Design review: a four-helix minibinder against a competence regulator from Rhodobacterales

The target is the Regulator of competence-specific genes from Rhodobacterales, possibly a single domain of it. The binder is a minibinder of 83 residues.

Target sequence: MATSQSTIDHLTDLLSDAGPIRALPMFGEFGLYCGIRLIGLVCDDRLYLKITDDTRDFGLEKAPPYPGAKPHFLIDEEMLENPETLLALVKVTYDALPDPKKVPKRLQGL
Starting binder sequence: EEEEEELLMKLYPQSEEDAKDSFDFAIYEFEEAMESESEEEKEEGKKEFEFFLRVHERGAKELPDSEEFKKLIKKFRKVLEAQ

Co-folded model of the target and the binder:
């Protein structure tokens, strides 16, 4: 139950055309940010994107990234091999999320 | 559900930098949940925040000389007491 740095490096490169992607550690997994907004999580080497009102009905597989968490879209291999669709999903997700009240320390000054 | 307890045994911040990053994540998620109009989502957010407190408490046991873990745990508790 952990995410490797190689997975993070791959996902960061893959998603970088959607914006400034940062992966911040979260007890062995990662929170995935675009700019200052938390767009999803990477848990067990798998990408989970937050579900928003604009994406809720997209028909994507939903799962909690860890026990007790809210459901997220689980991004499968087919989606990872189709980066144009994934990037569009990330952009829509980012646009629908609010700025946080408190910006994570590592993201301040970006 | 039973996987949550197993996950707790394996997940904790393994450094002071990880602990600070994990705390910022926990605060981010907590403040987002508290903005919801749904009492169910607020309660789930509180339970998730308490989970992150327990994860940090485990990290403190693994790094007992760390003042940063103690500071963060105090911050977690203050946030919960304000609710």
């Amino acid at each position: 139950m952990a995410t490797s740095q190689s997975t993070i490096d791959h996902l960061t490169d893959l998603l970088s055309d959607a914006g400034p992607i940062r992966a911040l550690p979260m007890f062995g997994e990662f929170g995935l940010y675009c700019g200052i907004r938390l767009i999803g999580l990477v848990c067990d080497d798998r990408l989970y994107l937050k579900i928003t009102d604009d994406t809720r009905d997209f028909g994507l597989e939903k799962a909690p990234p860890y026990p007790g968490a809210k459901p997220h879209f689980l991004i499968d291999e087919e989606m990872l091999e189709n980066p144009e669709t994934l990037l569009a999903l990330v952009k829509v997700t980012y646009d629908a999320l609010p700025d946080p009240k408190k910006v994570p320390k590592r993201l301040q000054g970006l | 559900e039973e996987e949550e307890e197993e996950l707790l045994m394996k997940l904790y911040p393994q450094s002071e930098e990880d602990a600070k990053d994990s705390f910022d994540f926990a605060i981010y998620e907590f403040e987002e949940a508290m903005e919801s109009e749904s009492e169910e989502e607020k309660e789930e957010g509180k339970k998730e925040f308490e989970f992150f407190l327990r994860v940090h408490e485990r990290g403190a046991k693994e790094l007992p000389d760390s003042e940063e873990f103690k500071k963060l745990i105090k911050k977690f508790r203050k946030v919960l007491e304000a609710q």

All structures here are computed, and so are all outcomes: each substitution is judged by comparing a prediction model's interface scores, not by measurement. Whether any of these designs really binds is unknown.

The target site combines a greasy surface with a basic rim. P25, M26, F27, Y33, L38, L41, Y66 and P67 supply most of the nonpolar area, while K50, K70, K101, K102 and R106 supply positive charge. In the starting model, the binder's helix 2 does much of the work. Its F25 sits against M26, L38 and L41, Y28 reaches Y33 and L38, and a run of acids meets the basic residues: E17 and D21 pair with R106, E29 and E32 with K50, and E35 with K101. Helix 1 adds L7 on P67 and L11 on F27. Helix 3 adds F51, F52 and V55 around F27, with E48 hydrogen-bonded to Y66. Each trial below changes the current lead, meaning the best design so far.

Trial 1. The substitution is E35R, on helix 2. Scoring E35R suggests poorer predicted binding to the target, so the current lead stands. In the lead, E35 lies against the target's K101 and forms a salt bridge with it. R35 gives that up and rests on P98 instead, while I27 loses K102 and Y28 loses P104. The likely reason is charge: an arginine brings a second positive group to a lysine-rich part of the target, where the glutamate had been a partner.

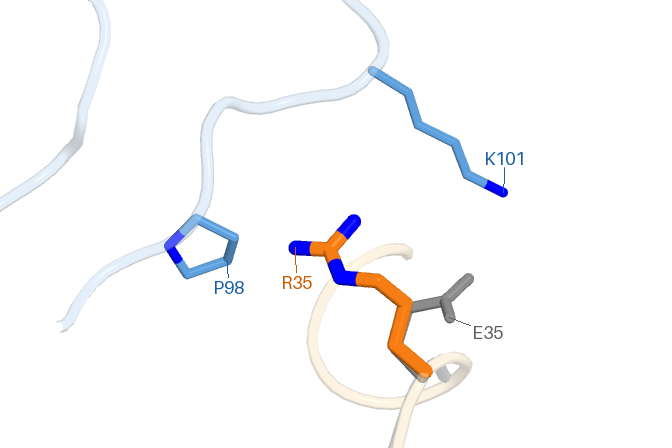
E35R in close-up, with the old side chain gray, the new one orange, and the target's P98 and K101 blue. Dashes in these pictures mark polar contacts in a single prediction; the discussion ignores those that don't recur across predictions.

Trial 2. The substitution is F25V, in the middle of helix 2. The F25V variant's predicted affinity probably sinks below the current lead, which is kept. F25 touches the target's M26, L38 and L41; V25 still meets M26 and L38 but no longer reaches L41. Nearby, E29 gains a salt bridge with K70, yet D21 loses its contacts with P25 and R106. Valine is probably too small to cover this nonpolar patch as phenylalanine does.

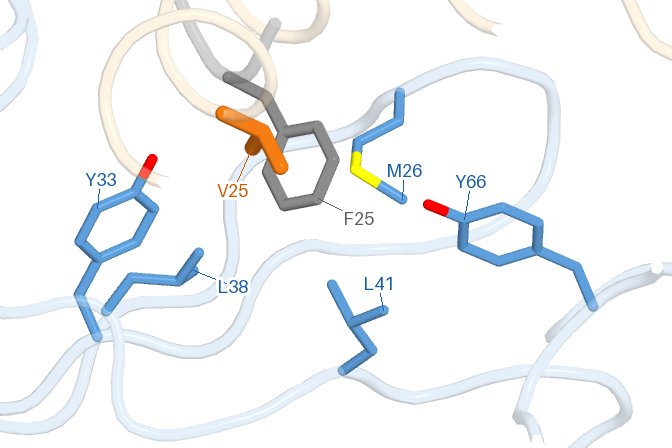
F25V in close-up, with the target's M26, Y33, L38, L41 and Y66.

Trial 3. The substitution is D21P, also on helix 2. In the binder, D21P is predicted to weaken binding to the target by a large margin, and the current lead stays. D21 contacts P25 and R106 and forms a salt bridge with R106. For P21 the model settles on no reliable placement, so no new contacts can be read. Proline fits poorly inside a helix and carries no charge for R106, which plausibly accounts for a loss of this size.

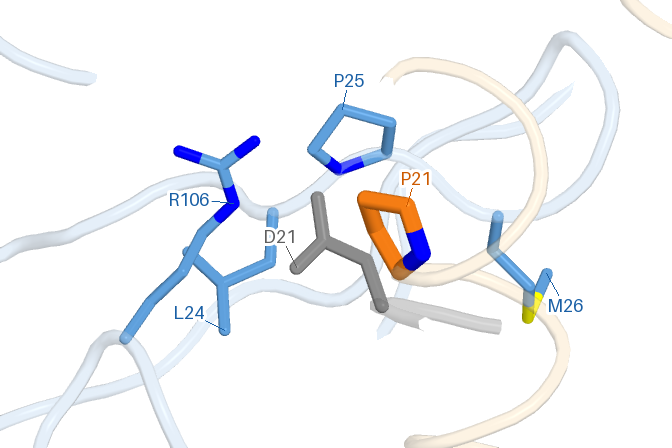
D21P, with the variant laid onto the earlier design's pose, near the target's L24, P25, M26 and R106.

Trial 4. The substitution is F25L, a second change at position 25. Looking at F25L, the predicted binding verdict is unfavorable, and the lead is unchanged. L25 keeps M26 and L38 but, like valine, loses L41. Y28 also lets go of Y33, and I27 of K102, while E17 gains a contact with R106. Leucine is greasy enough for the site, so the shortfall is more likely one of size and aromatic surface than of polarity.

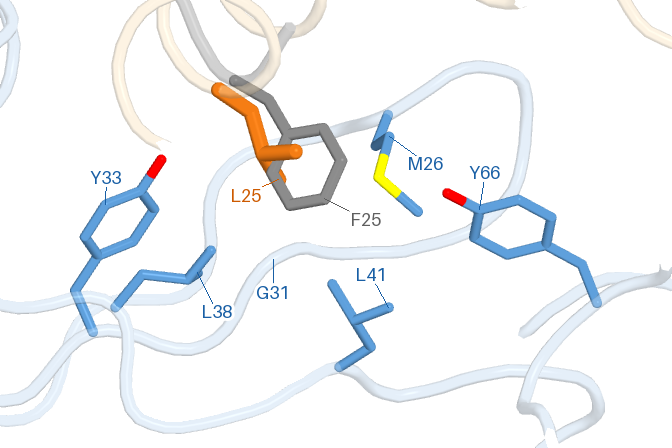
F25L in close-up, with the target's M26, G31, Y33, L38, L41 and Y66.

Trial 5. The substitution is D24N, one helical step before F25. The predicted log entry for D24N against the current lead reads: worse. The lead is retained. D24 rests on the target's P104, and its side chain hydrogen-bonds to the backbone of K105. The model gives N24 no dependable position. The swap is nearly neutral in size but removes a negative charge close to K102 and K105, and that loss is the probable cause.

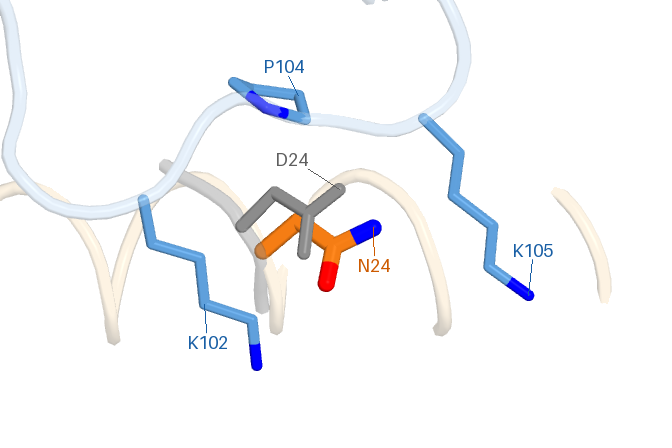
D24N in close-up, with the target's K102, P104 and K105.

Trial 6. The substitution is D21N, returning to position 21. In silico, D21N should raise affinity for the target, and it becomes the current lead. The aspartate's salt bridge with R106 is replaced by a hydrogen bond to the same arginine, and N21 adds another to the backbone of P25, along with contacts to L24 and M26. Elsewhere, L11 now reaches Y66 and the backbone of Y12 bonds with the backbones of F27 and G28, although D24 loses its bond to K105. An uncharged amide seems to suit this spot because it can serve both R106 and the neighboring backbone.

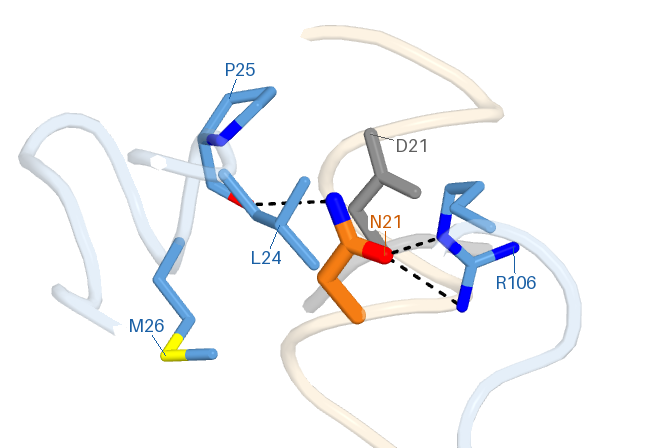
D21N in close-up, with the target's L24, P25, M26 and R106.

Trial 7. The substitution is Q14A, in the loop between helices 1 and 2. Scoring Q14A suggests poorer predicted binding to the target, and the D21N design remains the lead. Q14 lies against the target's G28, whereas A14 makes no lasting contact at all. Alanine's short side chain probably leaves a small area around G28 uncovered.

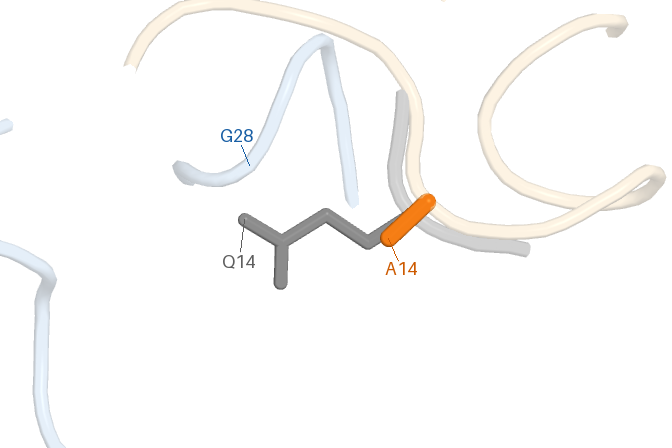
Q14A in close-up, with the target's G28.

Trial 8. The substitution is L11M, on helix 1. The L11M variant's predicted affinity probably stays level with the current lead, so it is not carried forward. L11 touches the target's F27 and Y66, and M11 touches the same two residues. The only listed loss is D18's contact with F27. Both side chains are nonpolar and similar in bulk, which fits a result with no clear difference.

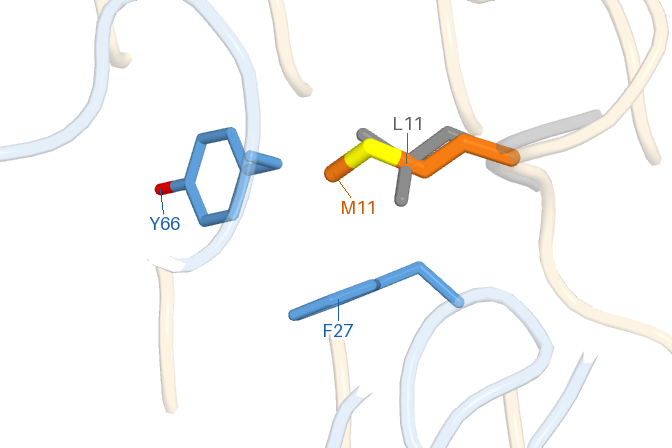
L11M in close-up, with the target's F27 and Y66.

Trial 9. The substitution is K20R, on helix 2 beside N21. In the binder, K20R is predicted to strengthen binding to the target, and it joins D21N in the current lead. The contacts do not explain this. K20 only grazes the target's R106, R20 makes no lasting contact, and N21 even loses its touch on M26. Both residues are positively charged, so charge offers no ready answer either.

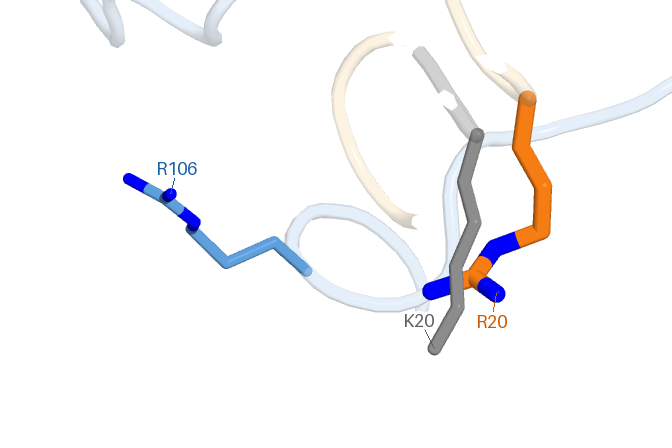
K20R in close-up, with the target's R106.

Trial 10. The substitution is F52L, on helix 3. Looking at F52L, the predicted binding verdict is neutral, and the lead does not change. F52 rests on the target's F27 and Y66, and L52 keeps both contacts. Here a smaller nonpolar side chain appears to be enough, unlike at position 25.

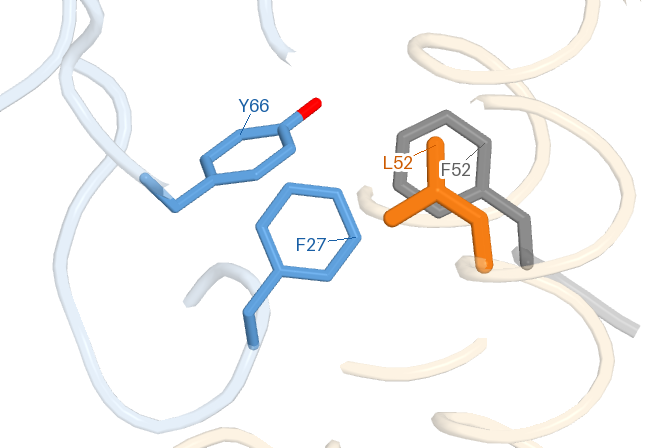
F52L in close-up, with the target's F27 and Y66.

Trial 11. Three substitutions come together: Y12E in the loop, with E17L and E31I on helix 2. The predicted log entry for Y12E, E17L and E31I against the current lead reads: worse. The lead stands. E12 loses the backbone hydrogen bonds to F27 and G28, L17 keeps P25 but not the salt bridge with R106, and I31 trades its salt bridge with K101 for contacts with V103 and P104. The whole pose shifts, and K10 gains a salt bridge with D44. Losing two acids that face basic residues may contribute, but the trial cannot divide the blame.

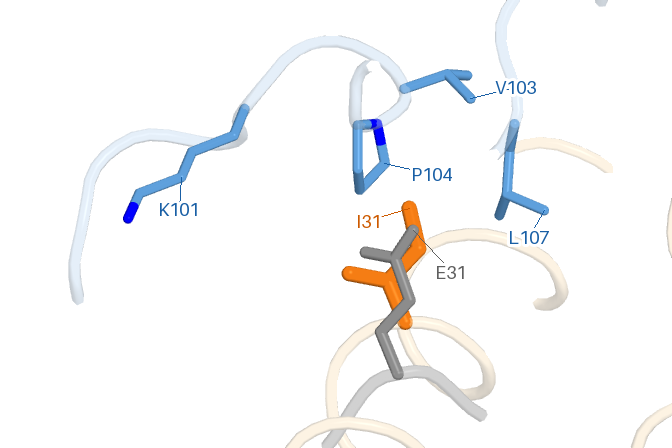
E31I in close-up, with the target's K101, V103, P104 and L107.

Trial 12. Three substitutions come together: L11M on helix 1, F25Y on helix 2 and F52L on helix 3. In silico, L11M, F25Y and F52L should together raise affinity for the target, and all three enter the current lead. Y25 keeps M26, F27 and L38, and adds L41 and Y66, including a hydrogen bond to Y66. M11 holds F27 and Y66, L52 keeps only Y66, and E48 gains contacts with Y66 and G68. L11M and F52L each looked neutral alone on earlier leads, so F25Y is the likelier contributor, through its added polar group on an aromatic ring. It was never tested by itself.

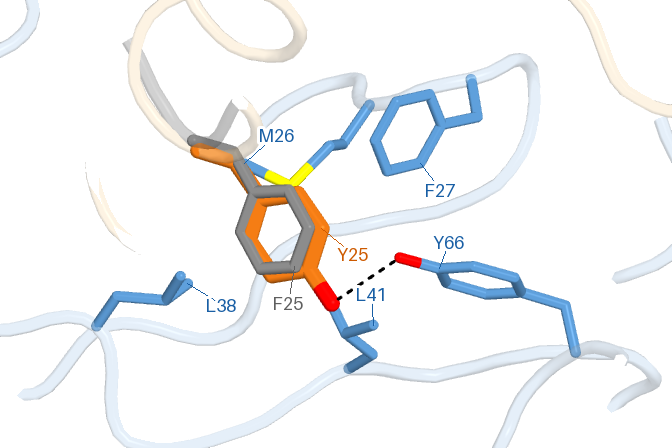
F25Y in close-up, with the target's M26, F27, L38, L41 and Y66.

Trial 13. The substitution is E31Q, on helix 2. Scoring E31Q suggests unchanged predicted binding to the target, and the lead is kept as it is. E31 forms a salt bridge with the target's K101; Q31 has no charge to offer and makes no lasting contact. This salt bridge therefore seems to add little by itself, perhaps because other acids remain near the basic rim.

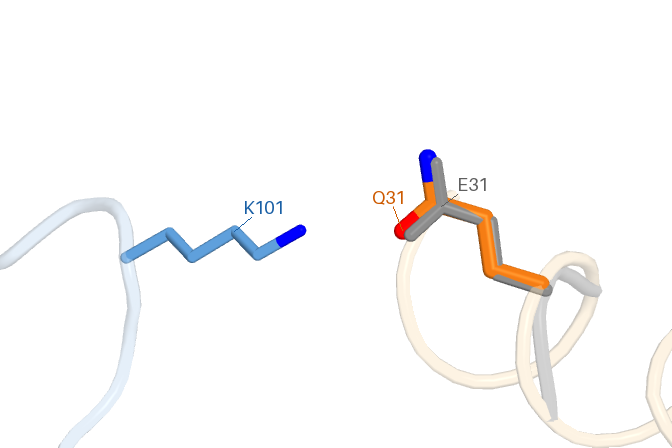
E31Q in close-up, with the target's K101.

Trial 14. The substitution is E48G, on helix 3. The E48G variant's predicted affinity probably stays level with the current lead, which is retained. E48 hydrogen-bonds to the target's Y66 and also touches G68 and A69, while G48 only skims this area. E29 and E31 lose their salt bridges too. In exchange, L7 reaches Y66, F51 reaches P67 and K47 reaches G68, and these nonpolar gains may offset the polar losses.

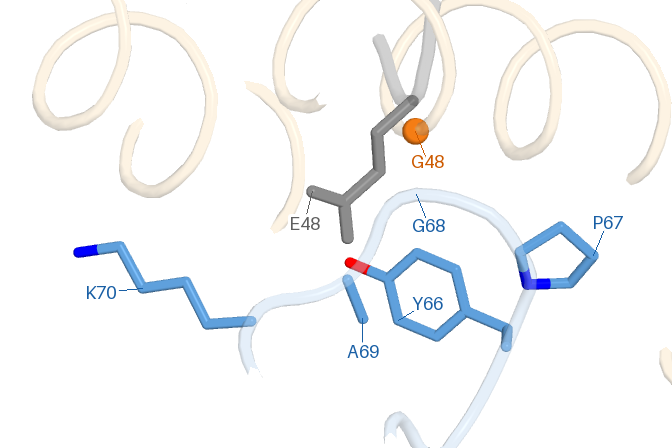
E48G in close-up, with the target's Y66, P67, G68, A69 and K70.

Trial 15. Three substitutions come together: Y12N in the loop, with S22T and E32W on helix 2. In the binder, Y12N, S22T and E32W are predicted to weaken binding to the target, and the lead remains. N12 loses the backbone bonds to F27 and G28. T22 keeps serine's contact with F27 and its hydrogen bond to that residue's backbone. W32 gives up a salt bridge with K70 to lie on L97 and P98, and Y25 loses Y66. Swapping an acid for a bulky neutral ring beside a lysine may hurt, but the effects are not separated.

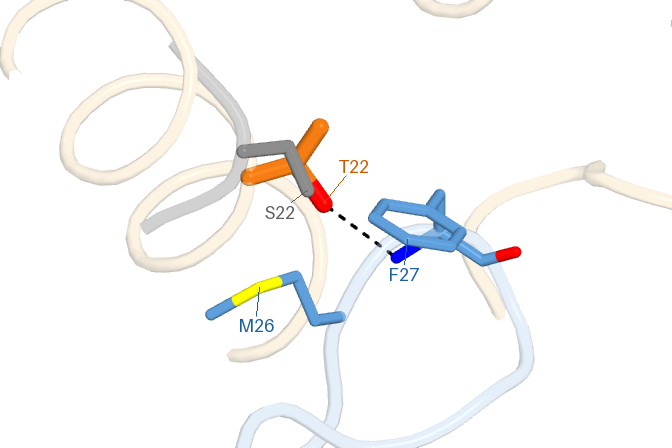
S22T in close-up, with the target's M26 and F27.

Trial 16. Three substitutions come together: D24S and E31M on helix 2, with E48Y on helix 3. Looking at D24S, E31M and E48Y, the predicted binding verdict is strongly unfavorable, and the lead holds. S24 loses K102, and M31 drops the salt bridge with K101 for V103 and P104. Y48 keeps every contact E48 had, including the hydrogen bond to Y66. The pose shifts, and E17 loses its salt bridge with R106. Two acids fewer on a basic rim is a plausible factor, though no single change can be held responsible.

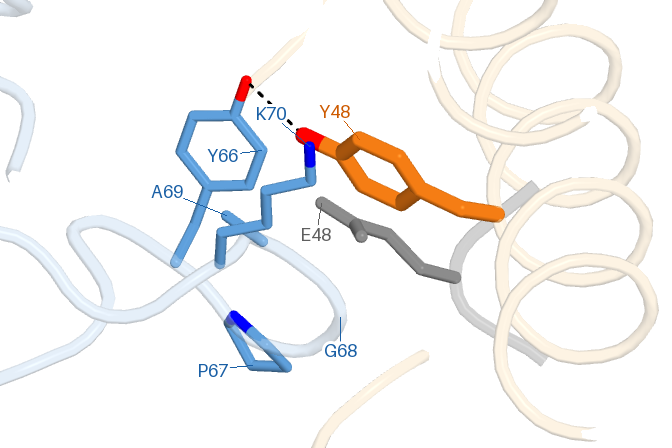
E48Y in close-up, with the target's Y66, P67, G68, A69 and K70.

Trial 17. Three substitutions come together: Q14K in the loop, with E40K and L52Q on helix 3. The predicted log entry for Q14K, E40K and L52Q against the current lead reads: equivalent. None is adopted. K14 merely grazes G28, and position 40 has no lasting contact before or after. Q52 replaces leucine's nonpolar contact with Y66 by a hydrogen bond, while Y25 loses its own bond to Y66. One polar contact may stand in for another here, but gains and losses within the group could also cancel.

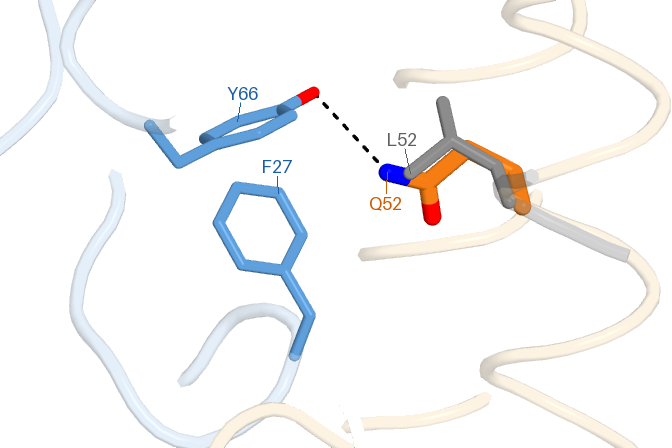
L52Q in close-up, with the target's F27 and Y66.

Trial 18. The substitution is A33K, on helix 2. In silico, A33K should not alter affinity for the target, and the lead stays the same. A33 scarcely meets the target's K70, whereas K33 lies against it. The added contact probably brings no benefit because it sets two positive charges side by side.

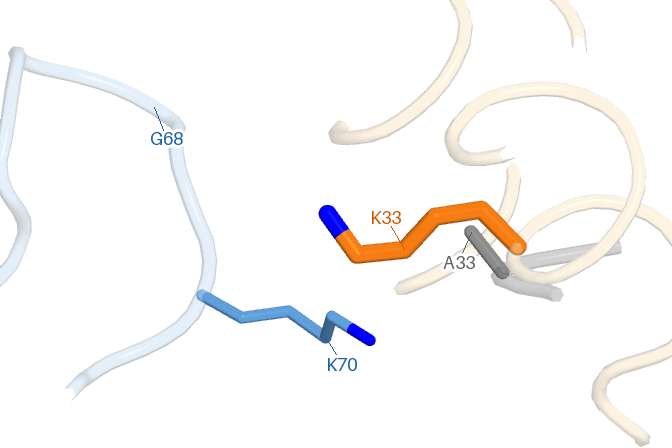
A33K in close-up, with the target's G68 and K70.

Trial 19. The substitution is R58A, on helix 3. Scoring R58A suggests better predicted binding to the target, and it is carried into the lead. Neither R58 nor A58 has a lasting contact with the target. V55 gains F27, but D18 loses F27 and Y12 loses its backbone bonds to F27 and G28. These mixed changes do not explain the gain.

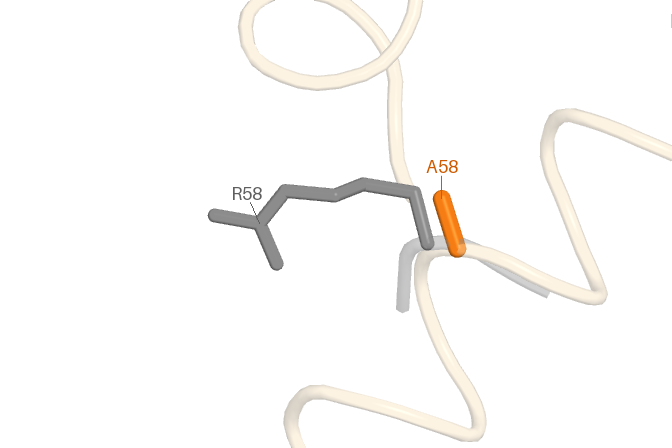
R58A in close-up, where no target residue is close enough to be drawn.

The best design overall is therefore the one carrying L11M, K20R, D21N, F25Y, F52L and R58A. It is predicted to be far better than the starting design.

Final binder sequence: EEEEEELLMKMYPQSEEDARNSFDYAIYEFEEAMESESEEEKEEGKKEFEFLLRVHEAGAKELPDSEEFKKLIKKFRKVLEAQ

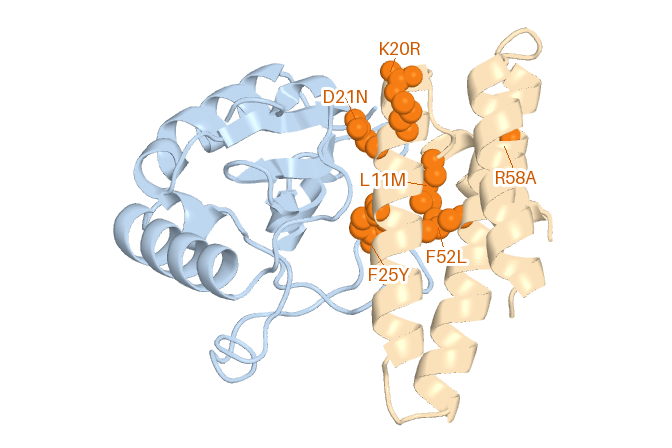
The whole final complex, with the target pale blue, the binder pale orange, and side chains that differ from the start shown as orange spheres.

What this target wants, as far as the predictions favor anything, is a large aromatic at the center and acids around it. Position 25 carries the nonpolar core. Valine and leucine are both predicted to be worse than phenylalanine there, and tyrosine, which can also bond to Y66, appears in a better design, though only alongside two other changes. Position 21 favors asparagine, which can hydrogen-bond to the backbone of P25; proline there is the clearest thing to avoid.

The basic rim favors negative charge, but not equally everywhere. Keep aspartate at 24, where asparagine alone is predicted to be worse, and do not place arginine at 35. Glutamates at 17 and 32 pair with R106 and K70 in the final model; they were replaced only within losing groups, so their value is likely but unproven. Position 31 tolerates glutamine. Adding lysine at 33, next to K70, gains nothing.

Around F27 and Y66, positions 11 and 52 need a nonpolar side chain of moderate size, with methionine or leucine serving at 11 and phenylalanine or leucine at 52. Glutamine at 52 was level only as part of a group. Position 48 is forgiving, since even glycine holds level. At 14, glutamine is favored over alanine, while lysine was seen only in a neutral group. The gains from K20R and R58A are worth keeping, but with no contact to explain them, they should not be turned into general rules.